Biochemist: What are the two sequences?

Structural biologist: The target is a DDT domain-containing protein from Planctomycetota, possibly just one domain of it: MSSEPSIYEIAQQTRYPVDAFIFIQRGLDFTVRRIHGDVPKDLDPEDDSTNRHVSGQELCEGLREFAISQYGLMARTVLRRFKIYATEDFGHLVFAMVDAGAMRKTEEDSIADFVDVYDFSDAFGSELQLSQ

The starting binder is a nanobody: QVQLVEYGGGSVQAGGYLRLSCVASGSISFSPTMGWYRQAPGKERELVASIGFFGHTNYADSVKGRFTISRDNAKNTVYLQMNSLKPEDTAVYYCAAFGVYLEVSNYWGQGTQVTVSS

A model of the two together, with the target as the first chain:
């Protein structure tokens, strides 16, 4: 039995839906693999210096690429449904998980790293409307 | 802290099968990548298989087609199904969870012995 909160419990403490947190987790997986590749083929466990850290700015760029890969022209529209309107929203989602103890950060990592990384209209283009 | 515990090791005859499991505790949000490494006496610890949080897999060439990695994120558990076992698969098998975004720590289990006799 785990002593840490589930993603559902974390979402309940925020204005964001669960799907927003799932999107962040999926996008982080994508970003880590894009930046750092596969895990090492050979390791010395006593001298494991493997560093798969991703900065807030790097995560924002990876989330842009991931959203486009998943949703194409619909990316901005889907992100709006997740209550994600700007790169700072990515930061709020990440730090909600950090604050709950579900993820960790280095001392250099700050929510400020997520502020104004890019403009959503520049990154995703015009928002597509969902019609009946 | 994150703690990883391996289960399912043991002795089997060549051609047999085993299923390993790795149960993680102490944190629900694992790194996107978990995996299995193995170490035979006098050798370096080598990757057997890895799996991302959403199922992307990678395998060592020596085990492709024989081993299958899977994960159950709801149970914080990673599995390694080992079929068509060979004596050269004999090793201590370690579960690993790689630290991800904003975190640089990696975590290892204590290991479980797999012995394949001819």
């Amino acid at each position: 039995m785990s002593s840490e909160p589930s993603i559902y419990e974390i979402a309940q403490q925020t204005r964001y839906p669960v799907d927003a947190f799932i999107f962040i987790q999926r996008g982080l997986d994508f970003t880590v693999r894009r930046i750092h590749g596969d895990v090492p083929k050979d390791l010395d466990p006593e001298d494991d210096s493997t560093n798969r850290h991703v900065s807030g700015q790097e995560l924002c760029e990876g989330l842009r690429e991931f959203a486009i890969s998943q949703y194409g022209l619909m990316a901005r529209t889907v992100l709006r449904r997740f209550k994600i309107y700007a790169t700072e929203d990515f930061g709020h989602l990440v730090f909600a998980m950090v604050d709950a103890g579900a993820m960790r950060k280095t001392e250099e990592d700050s929510i400020a790293d997520f502020v104004d990384v890019y403009d959503f209209s520049d990154a995703f283009g015009s928002e597509l409307q969902l019609s009946q | 802290q994150v703690q990883l515990v391996e289960y399912g090791g043991g002795s089997v005859q060549a051609g047999g099968y085993l299923r390993l499991s790795c149960v993680a505790s102490g944190s629900i949000s694992f790194s996107p990548t978990m995996g299995w490494y193995r170490q035979a006496p006098g050798k370096e610890r080598e990757l057997v298989a890895s799996i991302g949080f959403f199922g992307h897999t990678n395998y060592a060439d020596s085990v492709k087609g024989r081993f299958t990695i899977s994960r159950d994120n709801a149970k914080n558990t990673v599995y390694l199904q080992m079929n068509s076992l060979k004596p050269e698969d004999t090793a201590v098998y370690y579960c690993a969870a790689f630290g991800v975004y904003l975190e640089v720590s990696n975590y290892w289990g204590q290991g479980t012995q797999v012995t394949v006799s001819s």

Numbering is sequential along each chain, with no antibody scheme. All structures and outcomes here are computed predictions, untested by experiment.

Biochemist: Where does the nanobody sit?

Structural biologist: Its CDR2 lies against the target helix bearing Gln25, Asp29 and Arg33. Framework residues and CDR3's Phe98 meet the target loop running from Asp38 to Pro45, while more of CDR3 reaches the target's Met103 to Thr106.

Biochemist: What happens with His56 to Gly and Leu102 to Phe?

Structural biologist: Predicted affinity falls sharply. His56 in CDR2 rests on target Arg33, and Leu102 in CDR3 packs against target Lys105 and Asp109. Glycine removes a side chain and phenylalanine may crowd its site, but the variant has no reliable pose to show which matters.

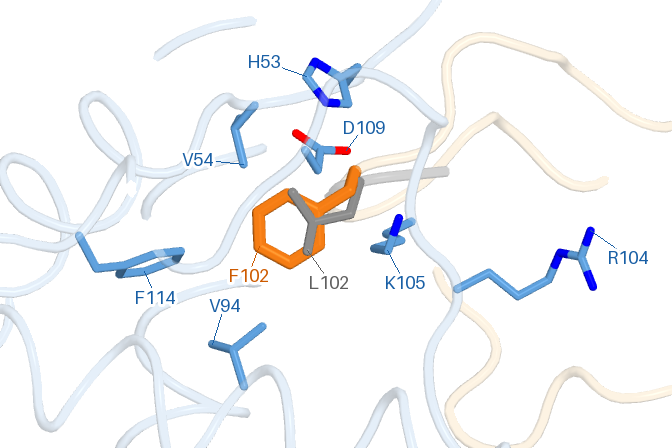
Leu102 to Phe near target Val54, Lys105 and Asp109, with the old side chain gray, the new one orange and target residues blue. Here and below, any dashes link polar atoms that lie close in one sampled model; the text goes by what most predictions agree on, which may be fewer bonds.

Biochemist: And Asn58 to Val with Phe98 to Tyr?

Structural biologist: The pair is predicted to diminish binding. Valine cannot reproduce the hydrogen bond from CDR2's Asn58 to target Asp38, and tyrosine adds a hydroxyl where Phe98 meets the nonpolar target Val39 and Leu43. Either could hurt; the new pose is uncertain.

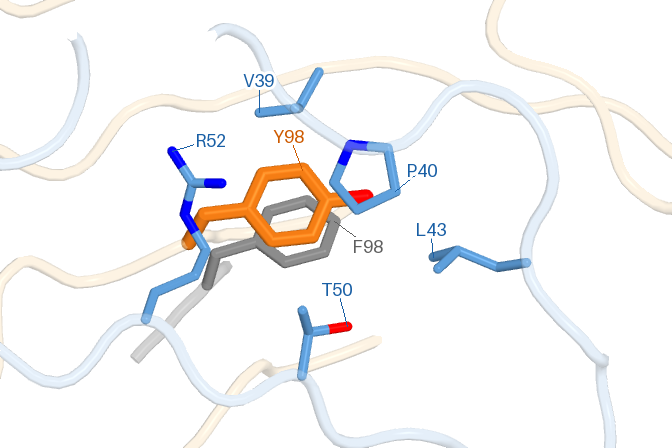
Phe98 to Tyr beside target Val39, Pro40 and Leu43.

Biochemist: What about Ser27 to Tyr, Ser50 to Ala and Phe98 to Val?

Structural biologist: Predicted affinity falls, and no dependable pose emerges. Both serines only graze the target, so I suspect the loss of Phe98's ring against target Val39 and Leu43, though it isn't isolated.

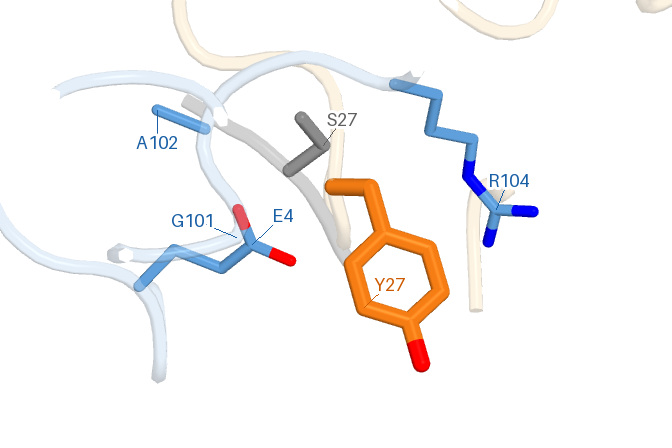
Ser27 to Tyr, laid onto the earlier pose, near target Glu4, Gly101 and Ala102.

Biochemist: How do Val100 to Leu and Tyr101 to Gly fare?

Structural biologist: They are predicted to boost binding greatly, making this variant the incumbent, our best so far. In CDR3, Val100 has no stable contact, whereas the longer leucine reaches target Gln25, Leu28, Asp29 and Met103. Glycine surrenders Tyr101's packing on target Leu28, Val94 and Met103, but may let the loop settle closer. Binder Leu102 trades its backbone hydrogen bond to target Thr106 for bonds to target Val54 and Arg104, and binder Glu103 also bonds to that arginine's backbone. The two mutations share the credit.

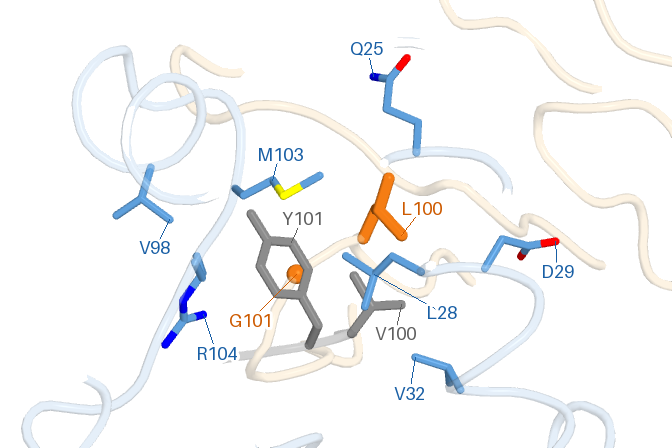
Tyr101 to Gly and Val100 to Leu among target Gln25, Leu28, Asp29 and Met103.

Biochemist: On that background, what about Ile28 to Asn, Ser29 to Leu and His56 to Arg?

Structural biologist: Predicted affinity rises, and all three carry forward in the new incumbent. His56 by now only brushes target Arg33 and Asp38; arginine forms a salt bridge to the aspartate and packs against Arg33 despite their like charges. In CDR1, Asn28 gains a hydrogen bond involving backbone with target Glu4, while Leu29 makes no lasting contact. Their individual contributions are unresolved.

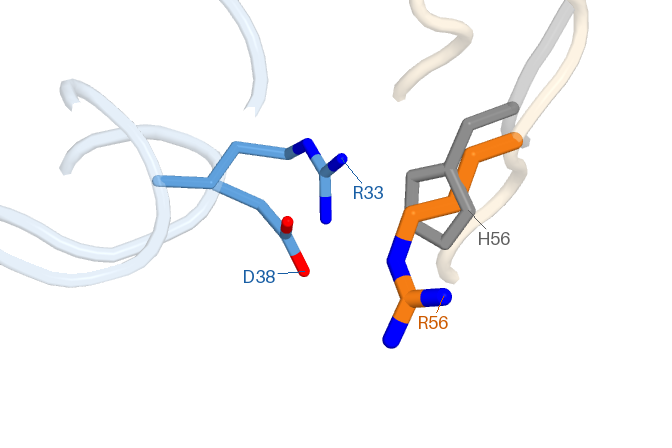
His56 to Arg beside target Arg33 and Asp38.

Biochemist: What do Phe54 to Tyr and Glu103 to Arg do?

Structural biologist: Together they are predicted to diminish binding. Phe54 in CDR2 lies across target Gln25, Arg26 and Asp29, but tyrosine merely skims Arg26, and CDR1 loses contacts too. Arg103 keeps the glutamate's backbone bond to target Arg104 and packing on target Lys105 and Thr106, so tyrosine looks the likelier cause.

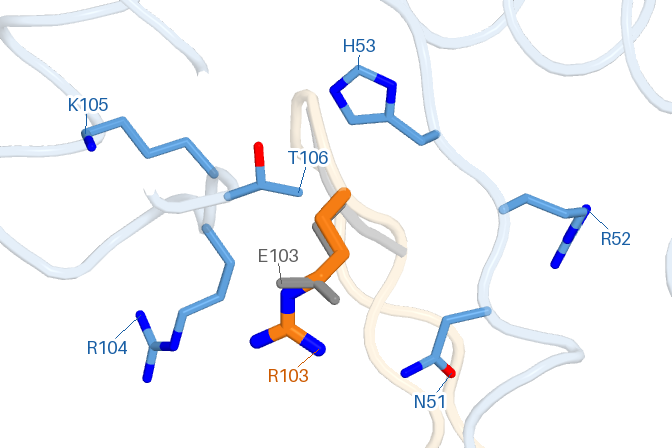
Glu103 to Arg near target Arg104, Lys105 and Thr106.

Biochemist: Suppose Glu103 to Arg comes with Asn106 to Val?

Structural biologist: Predicted affinity drops below the incumbent's. Valine exchanges the hydrogen bond from CDR3's Asn106 to target Arg52 for packing on target Leu43 and Thr50. Arg103 also brings positive charge near target Arg104. Either change might be costly.

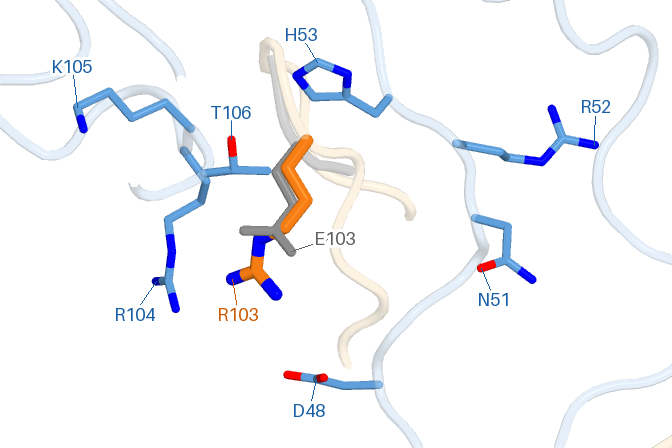
Glu103 to Arg with target Arg52, Arg104 and Lys105.

Biochemist: And Phe54 to Tyr, Glu103 to Arg and Ser105 to Asp?

Structural biologist: This trio is predicted to diminish binding. Tyr54 retains only Arg26 on the target helix. In CDR3, Ser105 packs on target Arg104, but the aspartate hardly reaches it, while Arg103 lies against that like-charged residue.

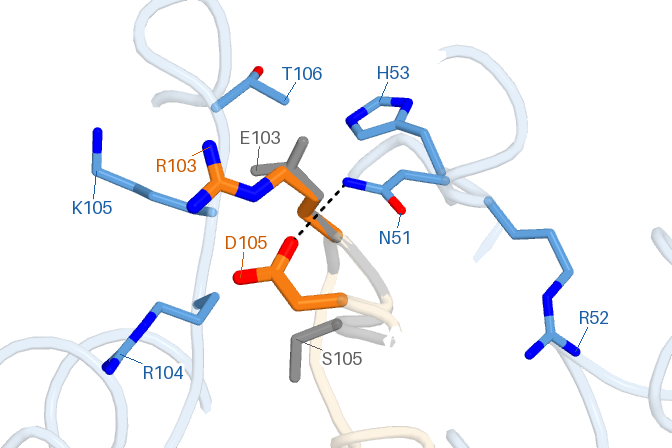
Glu103 to Arg and Ser105 to Asp around target Asn51 and Arg104.

Biochemist: What about just Phe54 to Tyr and Ser105 to Asp?

Structural biologist: Predicted affinity falls steeply. Asp105 now forms a salt bridge with target Arg104, yet Tyr54 again lacks the contacts with target Gln25 and Asp29, and binder Phe30 leaves target Met97, Ala102 and Met103. The lost packing apparently outweighs the charge pair.

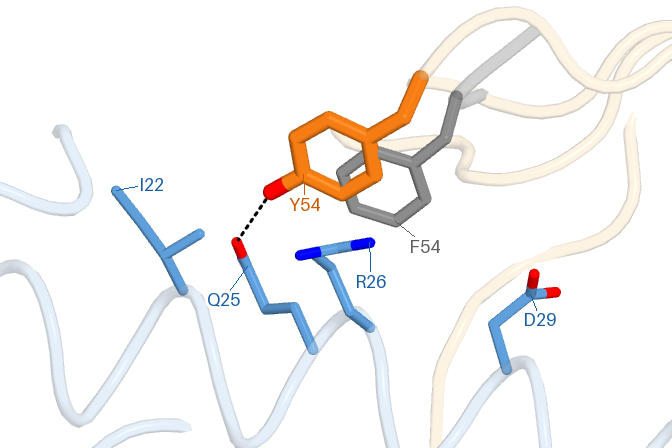
Phe54 to Tyr beside target Gln25, Arg26 and Asp29.

Biochemist: How about Phe98 to Tyr with Ser105 to Ala?

Structural biologist: They are predicted to diminish binding severely. Alanine preserves the packing on target Arg104. Tyr98 keeps target Val39 but swaps Pro40 and Leu43 for Arg52, suggesting that its hydroxyl suits the nonpolar patch poorly.

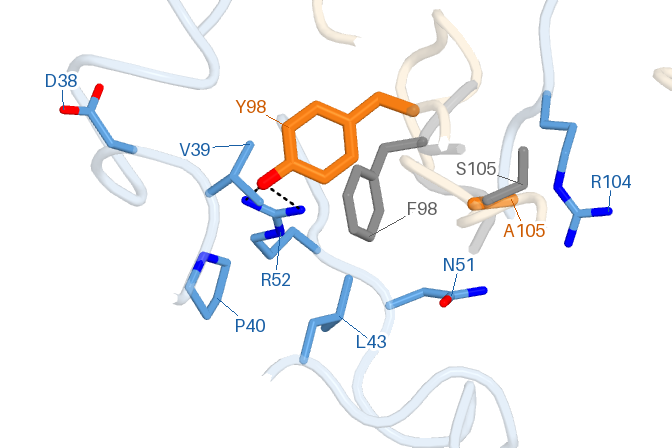
Phe98 to Tyr and Ser105 to Ala with target Val39, Leu43, Arg52 and Arg104.

Biochemist: And Phe53 to Tyr with Phe98 to Ile?

Structural biologist: Predicted affinity falls. Either ring at CDR2 position 53 just grazes target Gln25. Ile98, however, holds only target Val39, losing Pro40 and Leu43, probably because it lacks the ring's reach.

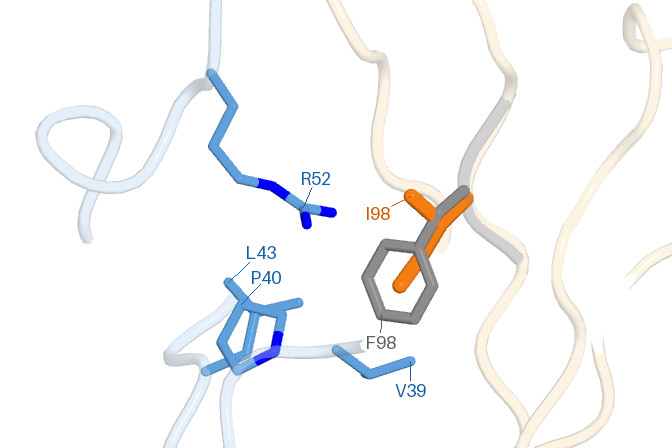
Phe98 to Ile near target Val39, Pro40 and Leu43.

Biochemist: What do Glu103 to Arg and Ser105 to Asp do by themselves?

Structural biologist: Predicted affinity is essentially unchanged, so the incumbent stays. Asp105's salt bridge to target Arg104 may offset repulsion from Arg103, whose backbone bond persists. Since adding Phe54 to Tyr to this pair lowers predicted affinity, the tyrosine accounts for that difference.

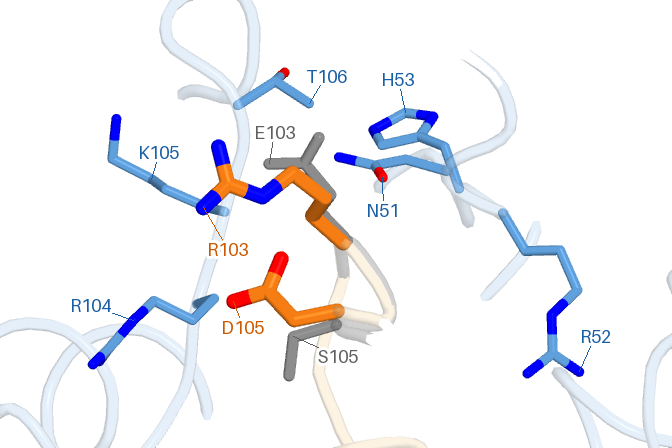
Glu103 to Arg and Ser105 to Asp near target Arg104, Lys105 and Thr106.

Biochemist: What about Phe53 to Ser and Val104 to Ile?

Structural biologist: That combination is predicted to diminish binding. In CDR3, isoleucine keeps valine's packing on target Val32 and Arg52 and its backbone bond to the latter. Ser53, like the phenylalanine, scarcely meets the target, but binder Ser31 loses its hydrogen bond to target Gln25. Perhaps Phe53 supports CDR1.

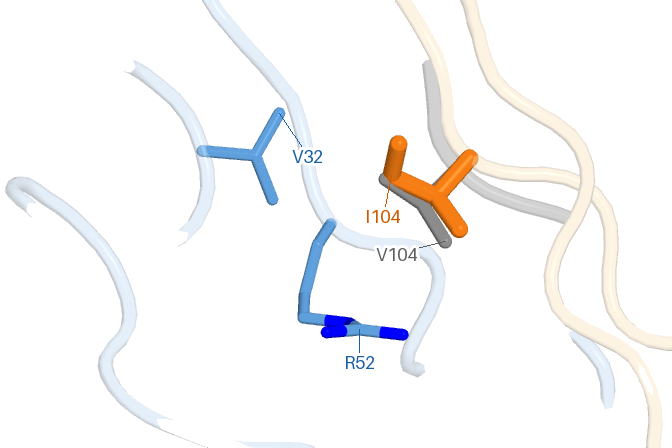
Val104 to Ile against target Val32 and Arg52.

Biochemist: And Thr33 to Leu, Ser50 to Val and Leu100 to Lys?

Structural biologist: Predicted affinity plunges, and the pose becomes unreliable. Thr33 in CDR1 and Ser50 in CDR2 both touch target Val39, so enlarging them may crowd it. Lysine also puts a charge where Leu100 meets the nonpolar target Leu28. The causes can't be separated.

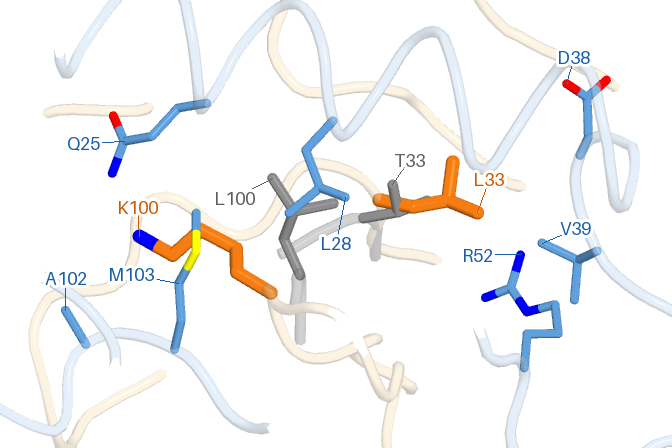
Leu100 to Lys and Thr33 to Leu near target Gln25, Leu28 and Val39.

Biochemist: How do Arg56 to Tyr and Val104 to Ile compare?

Structural biologist: Predicted affinity holds level, leaving the incumbent in place. Tyrosine loses the salt bridge to target Asp38 but still packs on target Arg33, without charge repulsion. Ile104 again keeps valine's contacts. The bridge thus seems dispensable, and Ser53 looks more suspect in the earlier pairing.

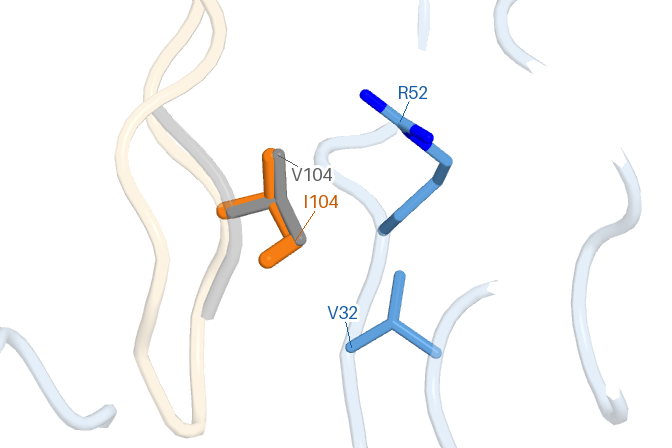
Val104 to Ile between target Val32 and Arg52.

Biochemist: What about Phe98 to Ile, Glu103 to Arg and Ser105 to Asp?

Structural biologist: The variant is predicted to diminish binding. Mutating 103 and 105 alone is neutral, and their contacts here match that variant's, which isolates Ile98 as the liability. Again it loses target Pro40 and Leu43.

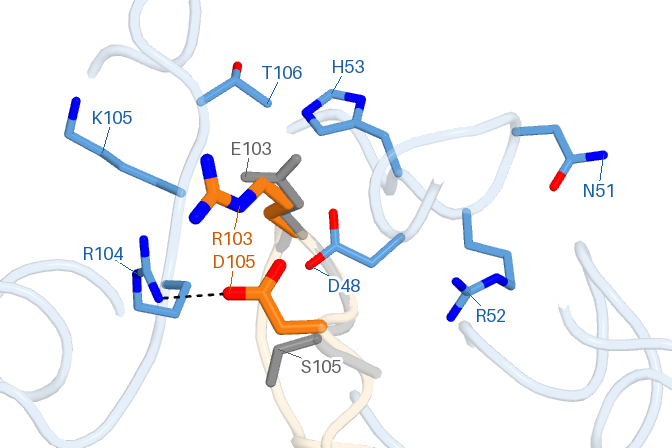
Glu103 to Arg and Ser105 to Asp beside target Arg52, Arg104 and Lys105.

Biochemist: And Ser31 to Thr with Gly101 to Arg?

Structural biologist: Predicted affinity falls a long way, with no trustworthy pose. Threonine's methyl could disturb Ser31's hydrogen bond to target Gln25. Gly101 lies close to target Leu28, Val32, Met103 and Arg104, where a long, positive side chain might both clash and be repelled.

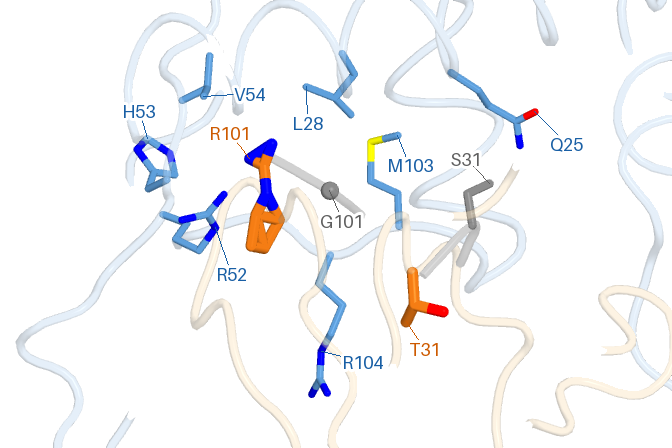
Gly101 to Arg and Ser31 to Thr near target Gln25, Leu28 and Arg104.

Biochemist: Which design comes out best overall?

Structural biologist: The incumbent carrying Asn28, Leu29, Arg56, Leu100 and Gly101. Its interface is confidently modelled, and its predicted affinity is far above the starting design's: QVQLVEYGGGSVQAGGYLRLSCVASGSNLFSPTMGWYRQAPGKERELVASIGFFGRTNYADSVKGRFTISRDNAKNTVYLQMNSLKPEDTAVYYCAAFGLGLEVSNYWGQGTQVTVSS

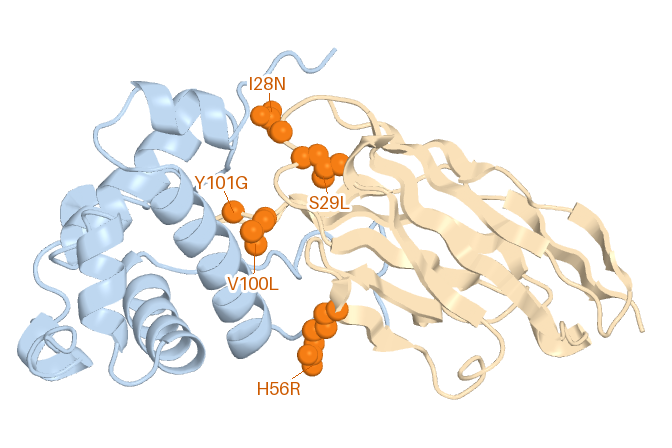
The final complex, with the target pale blue, the binder pale orange and side chains that differ from the start as orange spheres.

Biochemist: So what does this target want from a binder?

Structural biologist: The predictions favor phenylalanine at binder position 98, covering target Val39, Pro40 and Leu43, and at 54, across target Gln25, Arg26 and Asp29. They favor leucine at 100 against target Leu28, paired with glycine at 101, and backbone hydrogen bonds from binder residues 102 to 104 to target Val54, Arg104 and Arg52.

Around that core, the best design uses binder Phe30 on the target's Met97 and Met103, and hydrogen bonds from binder Ser31, Asn58 and Asn106 to target Gln25, Asp38 and Arg52, respectively. Binder position 56 appears to accept arginine or tyrosine, and 104 valine or isoleucine.

The clearest things to avoid are tyrosine at 54 and isoleucine at 98. On evidence from combined mutations, the predictions also disfavor tyrosine or valine at 98, positive charge at 100 or 101, and extra bulk beside target Val39. Here, preserving close packing seems to matter more than adding salt bridges.